# Nanobody replacements against phosphoribosyl-AMP cyclohydrolase, round by round

The target is bacterial phosphoribosyl-AMP cyclohydrolase.

Target sequence: MDEQRDTTDRFLPRFDAAGLVTAIVVDADTQALLMVAHMNADAIEATRATGQAHFWSRSRSALWRKGETSGNGLTLVEMRVDCDQDALLLRVKPAGPACHTGRRSCFYRRVEADGGLTFLADDAQG

Starting nanobody, with residues numbered sequentially along the chain: QVQLQESGGGLVQAGGSLRLSCAASGNTFSISSMGWYRQAPGKEREFVAAIFSSGYIDYADSVKGRFTISRDNAKNTVYLQMNSLKPEDTAVYYCASNALTYWGQGTQVTVSS

Modelled complex:
């Protein structure tokens, strides 16, 4: 009963072996995909408690608040979970560029048929 | 089930200090976070500060440098030290745990100019 994540109305995140779920972040107004990151249980709780997106940095082994240094934070509008609860959708209001490169989205390049990359115009990013 | 009880509110002049306490009881081993939220009349409830079981602490930008959250795990109590208080800090302050799952009844803080 509690293991049927796709039919329950309970929030039961299914963390991987590293204690993480995938977090997909979209602009709540434009629906542009901004970034993908990882969240552990603490990141989920901190995001819900503060209203600001928090993620787990695997390279630093630490919790971090998006925009903590830059001011380009992501205010949570809504958190959704996928069918088997192993990925989250964060619908957010960005305070500025979501990508550390200064771009609206970290998905600013298209993979071409020859394997090369093409940079996208700002309004086509995400 | 977790029960939360705030204390330490009151009337204070601008520039003054107050220390709020939030004592937790019941199933306290299930507490993953405790935090402070406030609501002024006619406004939405807003985040103030939170401390997580990992030791991570976060503050609202409006209170950084003036407020300090701390925890005494032996007493299952979280404190909010509020310094350099401003009239805009006037609100009912609520303690909450586990990402807004459990709430206290609130304690009034009034900062006069």
């Amino acid at each position: 009963m509690d293991e049927q994540r796709d039919t329950t109305d309970r929030f039961l995140p299914r963390f991987d072996a590293a204690g993480l779920v995938t977090a997909i972040v979209v602009d709540a107004d434009t629906q542009a995909l901004l970034m993908v990151a990882h969240m552990n249980a603490d990141a989920i709780e901190a995001t819900r408690a503060t209203g600001q997106a928090h993620f787990w940095s695997r390279s630093r082994s630490a919790l971090w608040r998006k925009g903590e240094t830059s001011g380009n934070g992501l205010t949570l509008v809504e958190m959704r979970v996928d069918c088997d609860q192993d990925a989250l959708l964060l619908r957010v209001k960005p305070a500025g560029p979501a990508c550390h490169t200064g771009r609206r989205s970290c998905f600013y390049r298209r993979v071409e048929a020859d394997g090369g990359l093409t940079f996208l115009a700002d309004d086509a990013q995400g | 089930q977790v029960q939360l009880q705030e204390s330490g509110g009151g009337l204070v002049q601008a520039g003054g200090s107050l220390r709020l306490s939030c004592a937790a009881s019941g199933n306290t081993f299930s507490i993953s976070s405790m935090g402070w939220y406030r609501q002024a009349p006619g406004k939405e409830r807003e985040f103030v500060a939170a401390i997580f079981s990992s030791g991570y602490i976060d503050y609202a930008d409006s209170v950084k440098g003036r407020f300090t959250i701390s925890r005494d795990n032996a007493k299952n109590t979280v404190y909010l030290q509020m310094n350099s208080l401003k009239p805009e800090d006037t609100a009912v302050y609520y303690c909450a745990s586990n990402a807004l799952t459990y709430w206290g009844q609130g304690t009034q803080v009034t900062v006069s100019s």

Everything below, structures and binding effects alike, comes from computational prediction; nothing was measured in the lab.

## Round 1: serine 33 to asparagine, with asparagine 98 to aspartate

Serine 33 to asparagine, in the binder's first binding loop (CDR1), is paired with asparagine 98 to aspartate in the third (CDR3). The pair scores below the starting design, which remains the best design so far. The model doesn't place either version reliably on the target, so there are no trustworthy contacts to explain the drop. Nor can the two replacements be judged separately.

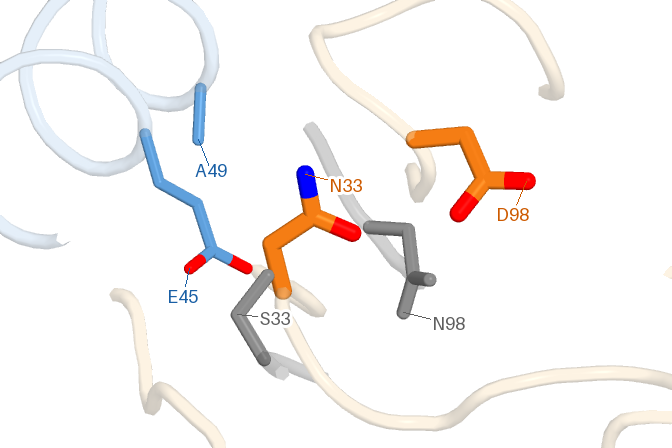
Close-up of serine 33 to asparagine and asparagine 98 to aspartate, with old side chains in gray, new ones in orange, and the target's Glu45 and Ala49 in blue. The close-ups each come from a single predicted structure, whose polar contacts are dashed; a bond that most other predictions lack is treated as absent in the text.

## Round 2: aspartate 58 to tyrosine

Aspartate 58 to tyrosine, in the second binding loop (CDR2), is predicted to bind worse than the best design so far, which stays unchanged. The replacement trades a small negative side chain for a large aromatic one. Neither version has a dependable predicted pose, so the cause stays open.

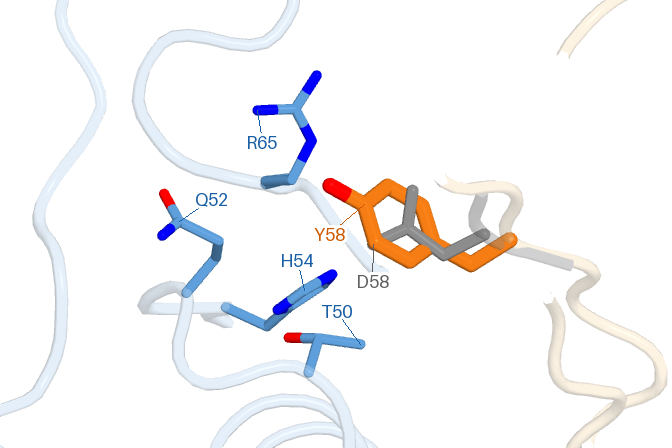
Close-up of aspartate 58 to tyrosine, with the target's Thr50, Gln52, His54 and Arg65.

## Round 3: tyrosine 56 to asparagine, with alanine 99 to glutamine

Tyrosine 56 to asparagine removes an aromatic ring from CDR2, while alanine 99 to glutamine puts a longer, polar side chain into CDR3. Together they score below the best design so far, and neither is kept. The docked position is still uncertain before and after, so the result can't be traced to a contact or to one of the two positions.

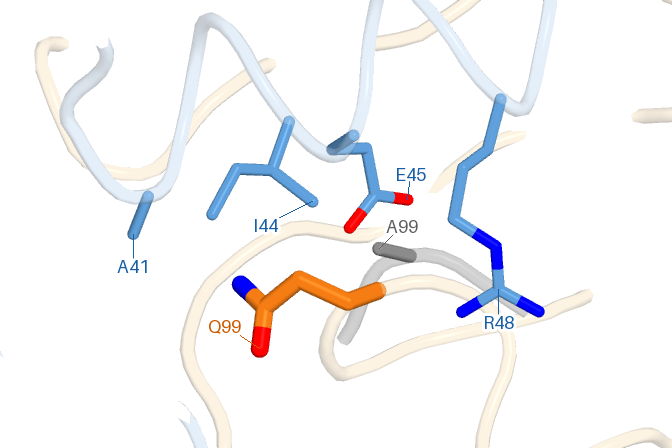
Close-up of alanine 99 to glutamine, with the old binder laid onto the new pose and the target's Ala41, Ile44, Glu45 and Arg48 shown.

## Round 4: leucine 100 to lysine

Leucine 100 to lysine, in CDR3, is predicted to strengthen binding by a large margin and becomes the best design so far. It swaps a greasy side chain for a long, positively charged one. There was no reliable placement of Leu100 to compare with; Lys100 now rests against the target's Ala49. That single contact hardly accounts for so large a gain, and the reason remains unclear.

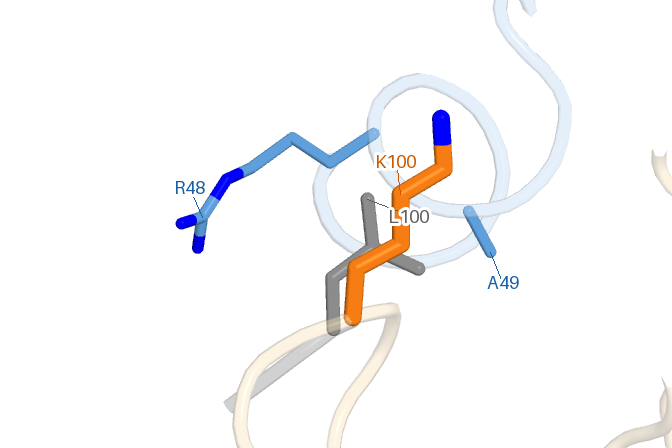
Close-up of leucine 100 to lysine, with the target's Arg48 and Ala49.

## Round 5: alanine 99 to methionine

Alanine 99 to methionine scores far below the best design so far, so alanine stays. Ala99 sits in CDR3, where its backbone hydrogen-bonds to the target's Glu45 and its small side chain touches Arg48 and Ala49. With methionine, the model no longer settles on a trustworthy pose. A likely reason is size: the longer side chain may not fit where alanine does.

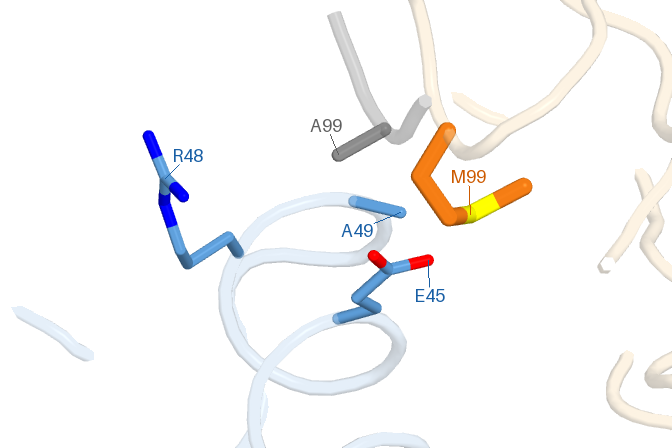
Close-up of alanine 99 to methionine, with the target's Glu45, Arg48 and Ala49.

## Round 6: tyrosine 56 to isoleucine

Tyrosine 56 to isoleucine is predicted to weaken binding severely, and the best design so far keeps its tyrosine. In CDR2, Tyr56 hydrogen-bonds to the target's His54 and lies against His54 and Leu63. Isoleucine is hydrophobic but has neither an aromatic ring nor a side-chain hydrogen-bonding group, which probably explains the loss. No reliable pose survives the change.

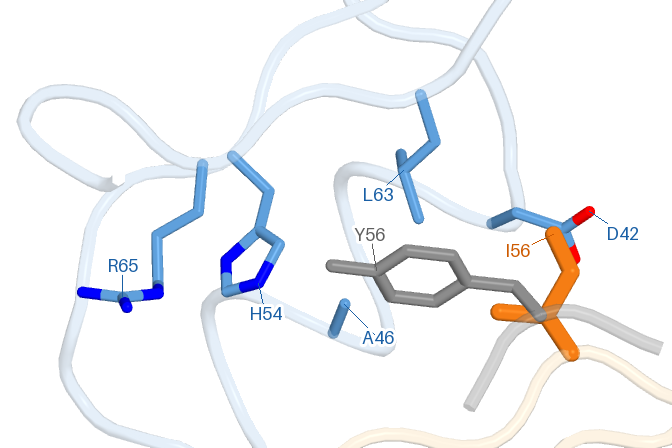
Close-up of tyrosine 56 to isoleucine, with the target's Asp42, Ala46, His54, Leu63 and Arg65.

## Round 7: serine 32 to histidine

Serine 32 to histidine, in CDR1, binds worse by prediction, and the best design so far is unchanged. Ser32 hydrogen-bonds to the target's Glu45; His32 only grazes that residue. Two other links disappear as well: the hydrogen bond from the binder's Ser54 to Asp42, and the one from the backbone of Ala99 to Glu45. The bulkier ring may disturb the neighboring contacts.

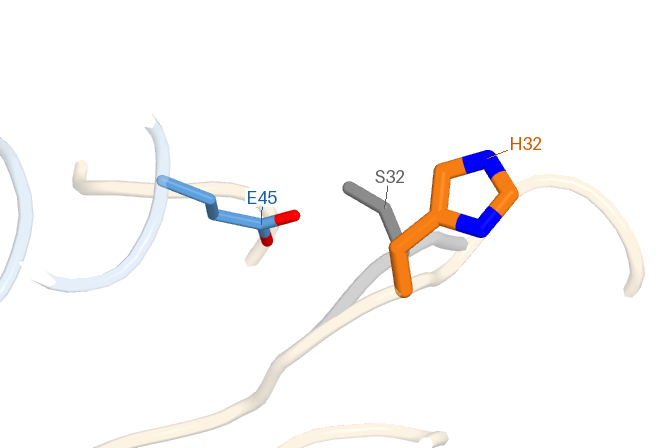
Close-up of serine 32 to histidine, with the target's Glu45.

## Round 8: serine 32 to threonine, with aspartate 58 to tyrosine

Serine 32 to threonine in CDR1 joins aspartate 58 to tyrosine in CDR2. The pair scores above the best design so far and takes its place. Thr32 keeps the hydrogen bond to the target's Glu45. At position 58, aspartate's hydrogen bond to His54 and salt bridge with Arg65 give way to tyrosine's broader contact with Thr50, Gln52 and Arg65. The binder's Phe47 also gains contact with Ala49, while Ser54 loses its hydrogen bond to Asp42.

The wider aromatic surface may outweigh the lost salt bridge, but the round doesn't separate the two replacements. Tyrosine 58 alone scored worse in the starting design.

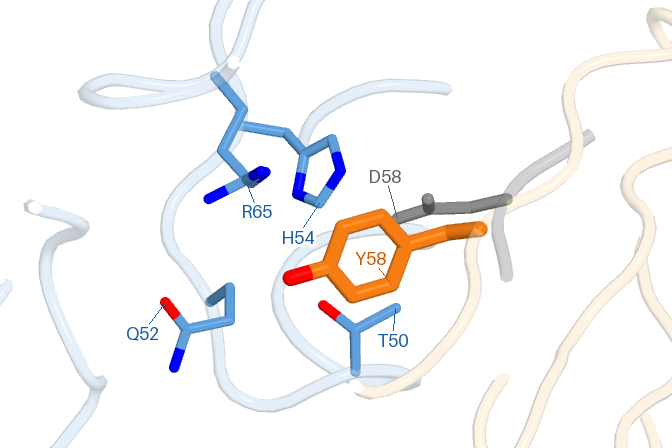
Close-up of aspartate 58 to tyrosine, with the target's Thr50, Gln52, His54 and Arg65.

## Round 9: serine 54 to glutamate

Serine 54 to glutamate, in CDR2, is predicted to bind worse, so the best design so far retains serine. Ser54 has only a marginal contact with the target's Asp42. Glutamate reaches that residue more fully, but it brings one negative charge up to another, and the resulting repulsion is a plausible reason for the drop.

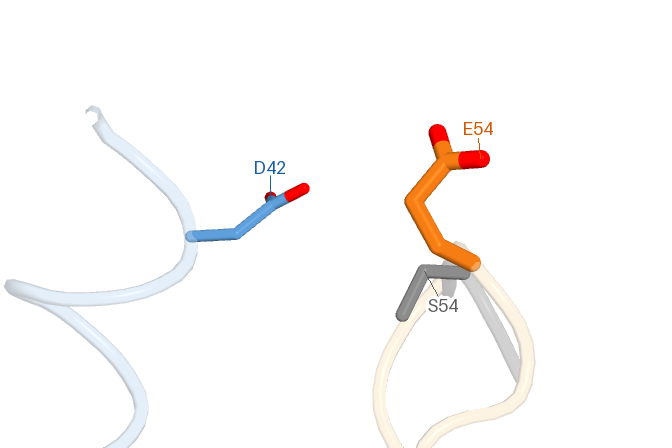
Close-up of serine 54 to glutamate, with the target's Asp42.

## Round 10: serine 54 to leucine

Serine 54 to leucine also falls below the best design so far and isn't carried forward. Yet it adds contacts: Leu54 touches the target's Asn40 and Asp42 and forms a backbone hydrogen bond to Asp42, while the binder's Phe52 and Ser53 gain contacts with Asp42 too. In exchange, the backbone hydrogen bond from Ser33 to Glu45 and the contact between Tyr58 and Gln52 are lost. A greasy side chain beside a charged residue is probably a poor match, however many contacts it makes.

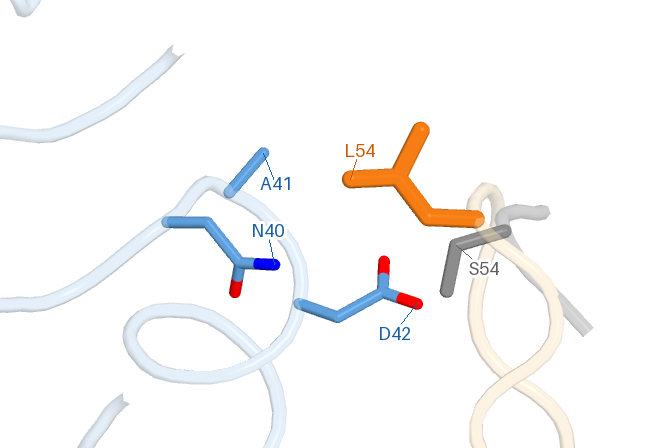
Close-up of serine 54 to leucine, with the old binder laid onto the new pose and the target's Asn40, Ala41 and Asp42 shown.

## Round 11: serine 54 to asparagine

Serine 54 to asparagine is predicted to strengthen binding and becomes the best design so far. Where Ser54 made only slight contact with the target's Asp42, Asn54 hydrogen-bonds to it. Asparagine is polar but uncharged, so it can plausibly engage the aspartate without repelling it. The gain comes despite losing the Ser33 backbone hydrogen bond to Glu45 and some contact between Ala99 and Glu45.

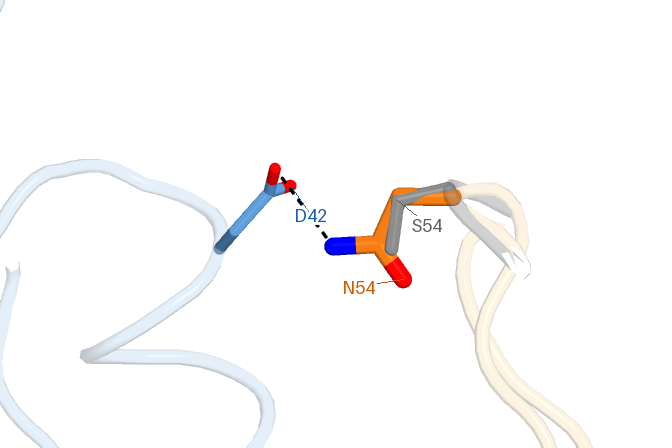
Close-up of serine 54 to asparagine, with the target's Asp42.

## Round 12: tyrosine 56 to valine

Tyrosine 56 to valine scores far below the best design so far, which is left as it was. Tyrosine's hydrogen bond to the target's His54 and its contacts with His54 and Leu63 vanish, and Val56 has no lasting contact of its own. The binder's Tyr58 shifts toward Ala46 and His54 and gives up Gln52, while Asn54 loses its hydrogen bond to Asp42. Valine is probably too small, and lacks the polar group, to replace tyrosine here.

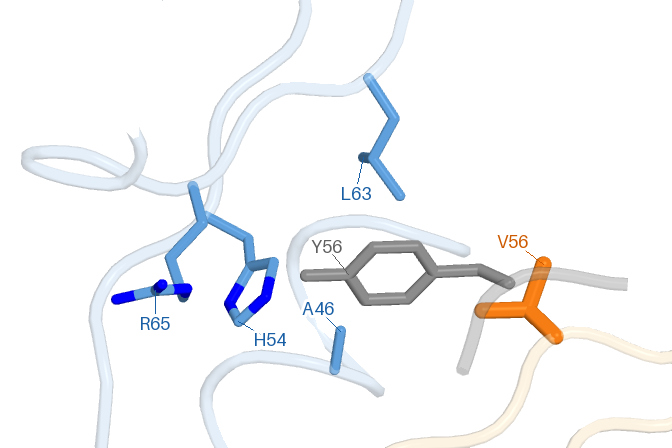
Close-up of tyrosine 56 to valine, with the target's Ala46, His54, Leu63 and Arg65.

## Round 13: tyrosine 56 to aspartate

Tyrosine 56 to aspartate is much worse in the predictions, and tyrosine stays in the best design so far. Aspartate is polar, but it makes no hydrogen bond to the target's His54 and has only a faint contact with Leu63. Tyr58 also drops its contacts with Gln52 and Arg65. New contacts elsewhere, including a Ser33 backbone hydrogen bond to Glu45, don't make up for this. The likely problem is a small charged group where a large aromatic one had been.

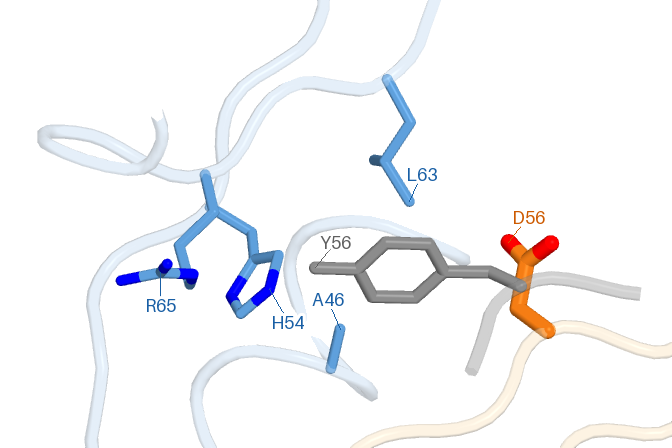
Close-up of tyrosine 56 to aspartate, with the target's Ala46, His54, Leu63 and Arg65.

## Round 14: serine 33 to alanine

Serine 33 to alanine, in CDR1, is predicted to weaken binding, and the best design so far stands. Ser33 both hydrogen-bonds to and touches the target's Glu45. Alanine keeps the touch but has no hydroxyl for the hydrogen bond, which may explain the drop. The backbone hydrogen bond from Ala99 to Glu45 is lost too.

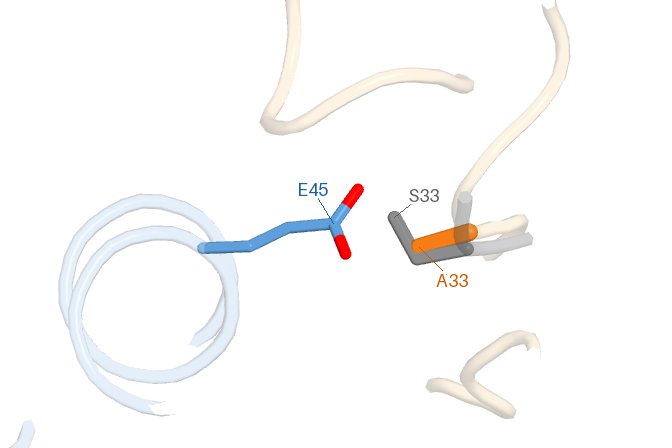
Close-up of serine 33 to alanine, with the target's Glu45.

## Round 15: serine 33 to glycine

Serine 33 to glycine scores about level with the best design so far, so serine is kept. Glycine has no side chain to offer, but its backbone hydrogen-bonds to the target's Glu45. That may offset the missing serine contact, even though Ala99 loses its own backbone hydrogen bond to Glu45 and its contact with Ala49.

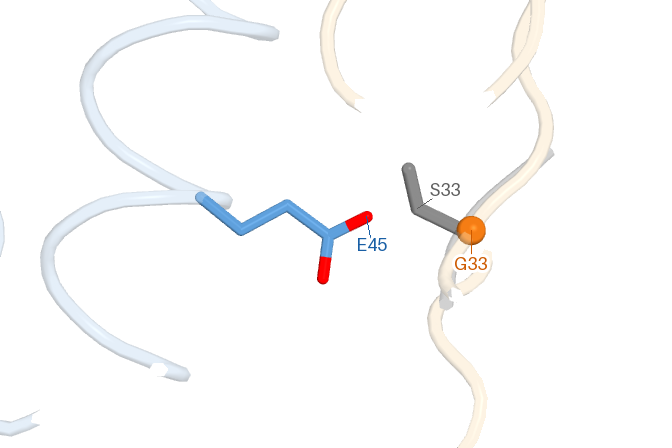
Close-up of serine 33 to glycine, with the target's Glu45.

## Round 16: phenylalanine 52 to tyrosine

Phenylalanine 52 to tyrosine, in CDR2, is predicted to bind far worse, and the best design so far keeps phenylalanine. Phe52 lies against the target's Glu45, Ala46 and Ala49. Tyrosine differs only by a hydroxyl, yet the reliable pose is gone. One plausible reading is that this largely nonpolar contact has no good place for the added polar group.

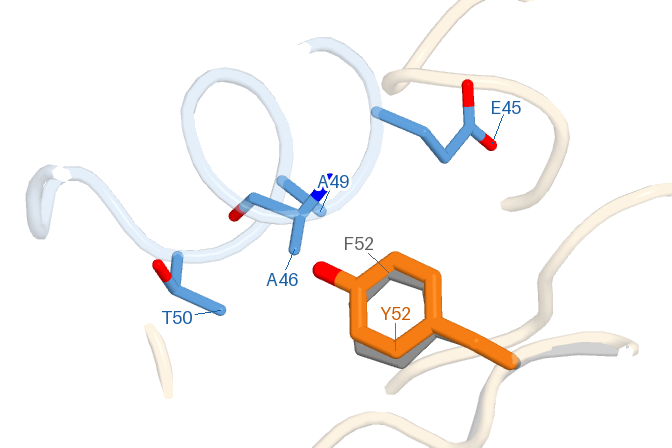
Close-up of phenylalanine 52 to tyrosine, with the variant laid onto the earlier design's pose and the target's Glu45, Ala46, Ala49 and Thr50 shown.

## Round 17: tyrosine 58 to aspartate, with lysine 100 to leucine

Tyrosine 58 to aspartate and lysine 100 to leucine together restore the starting residues at both positions. The pair scores below the best design so far and is dropped. Asp58 forms a salt bridge with the target's Arg65 and still touches Thr50, but loses Gln52. At position 100, lysine and leucine alike make only light contact with Arg48 and Ala49. The lost aromatic surface may contribute, but the drop can't be assigned to either replacement.

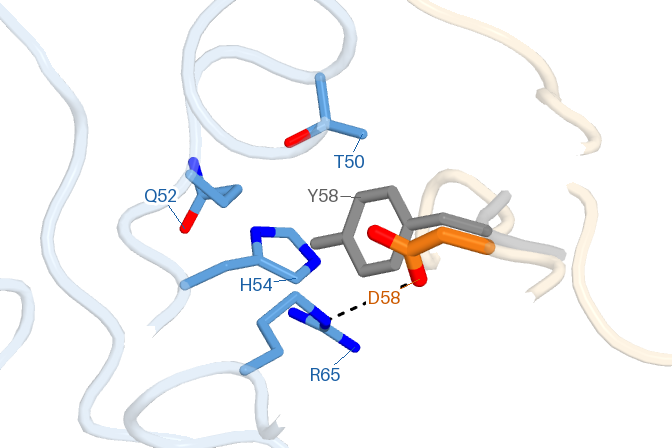
Close-up of tyrosine 58 to aspartate, with the target's Thr50, Gln52, His54 and Arg65.

## Round 18: serine 33 to arginine, with tyrosine 56 to methionine

Serine 33 to arginine in CDR1 and tyrosine 56 to methionine in CDR2 are tried together. They score far below the best design so far, which is retained. Ser33's link to the target's Glu45 and Tyr56's contacts with His54 and Leu63 are no longer reliably modelled. Methionine lacks tyrosine's ring and hydroxyl, a likely part of the problem, though the arginine's share is unknown.

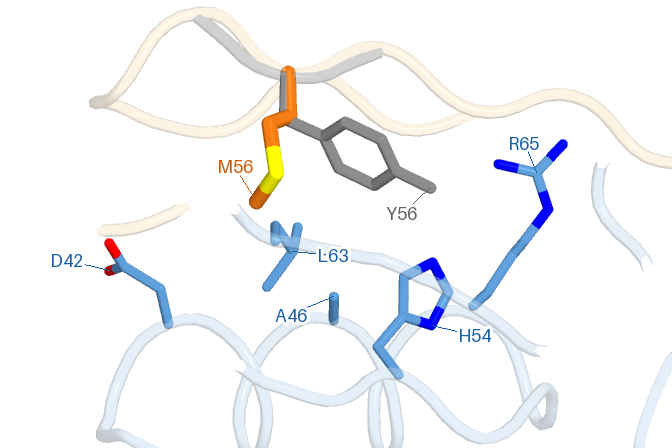
Close-up of tyrosine 56 to methionine, with the variant laid onto the earlier design's pose and the target's Asp42, Ala46, His54, Leu63 and Arg65 shown.

## The final design

The best design overall is the one from round 11, carrying threonine 32, asparagine 54, tyrosine 58 and lysine 100. It is predicted to bind far better than the starting nanobody, with moderate confidence in the modelled interface.

Final sequence: QVQLQESGGGLVQAGGSLRLSCAASGNTFSITSMGWYRQAPGKEREFVAAIFSNGYIYYADSVKGRFTISRDNAKNTVYLQMNSLKPEDTAVYYCASNAKTYWGQGTQVTVSS

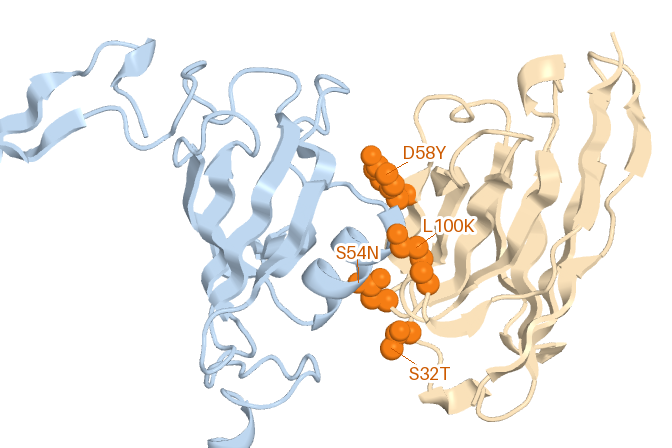
The whole final complex, with the target in pale blue, the binder in pale orange, and the side chains that differ from the start as orange spheres.

## What this target wants from a binder

The predictions favor an aromatic CDR2 flanked by small and polar residues. Tyr56 is the clearest case: it pairs a ring with a hydrogen bond to the target's His54, and isoleucine, valine and aspartate each score far worse alone. Asparagine and methionine also did poorly, but alongside other replacements. Phe52 is best left as a plain hydrophobic ring against Ala46 and Ala49, since even an added hydroxyl is costly.

Near the target's Asp42, position 54 favors a neutral, hydrogen-bonding side chain: asparagine improves on serine, while glutamate and leucine fall short. Near Glu45, position 33 favors something small that keeps a hydrogen bond, as serine does with its side chain and glycine with its backbone. Position 32 appears to suit a small hydroxyl residue; histidine does worse, though threonine's benefit was never tested apart from tyrosine 58. Position 99 favors alanine over methionine, and glutamine fared poorly in a pair.

Two positions call for more caution. Tyrosine 58 spreads over Thr50, Gln52 and Arg65 in the final design, but its value seems to depend on the surrounding sequence. Lysine 100 brought a large predicted gain on its own, yet its contacts are too light to show why.

The things to avoid are negative charge beside Asp42, bulk at position 99, and any trade of Tyr56 for a side chain without its ring and hydroxyl. Contact count alone is a poor guide: leucine 54 added contacts and still scored worse.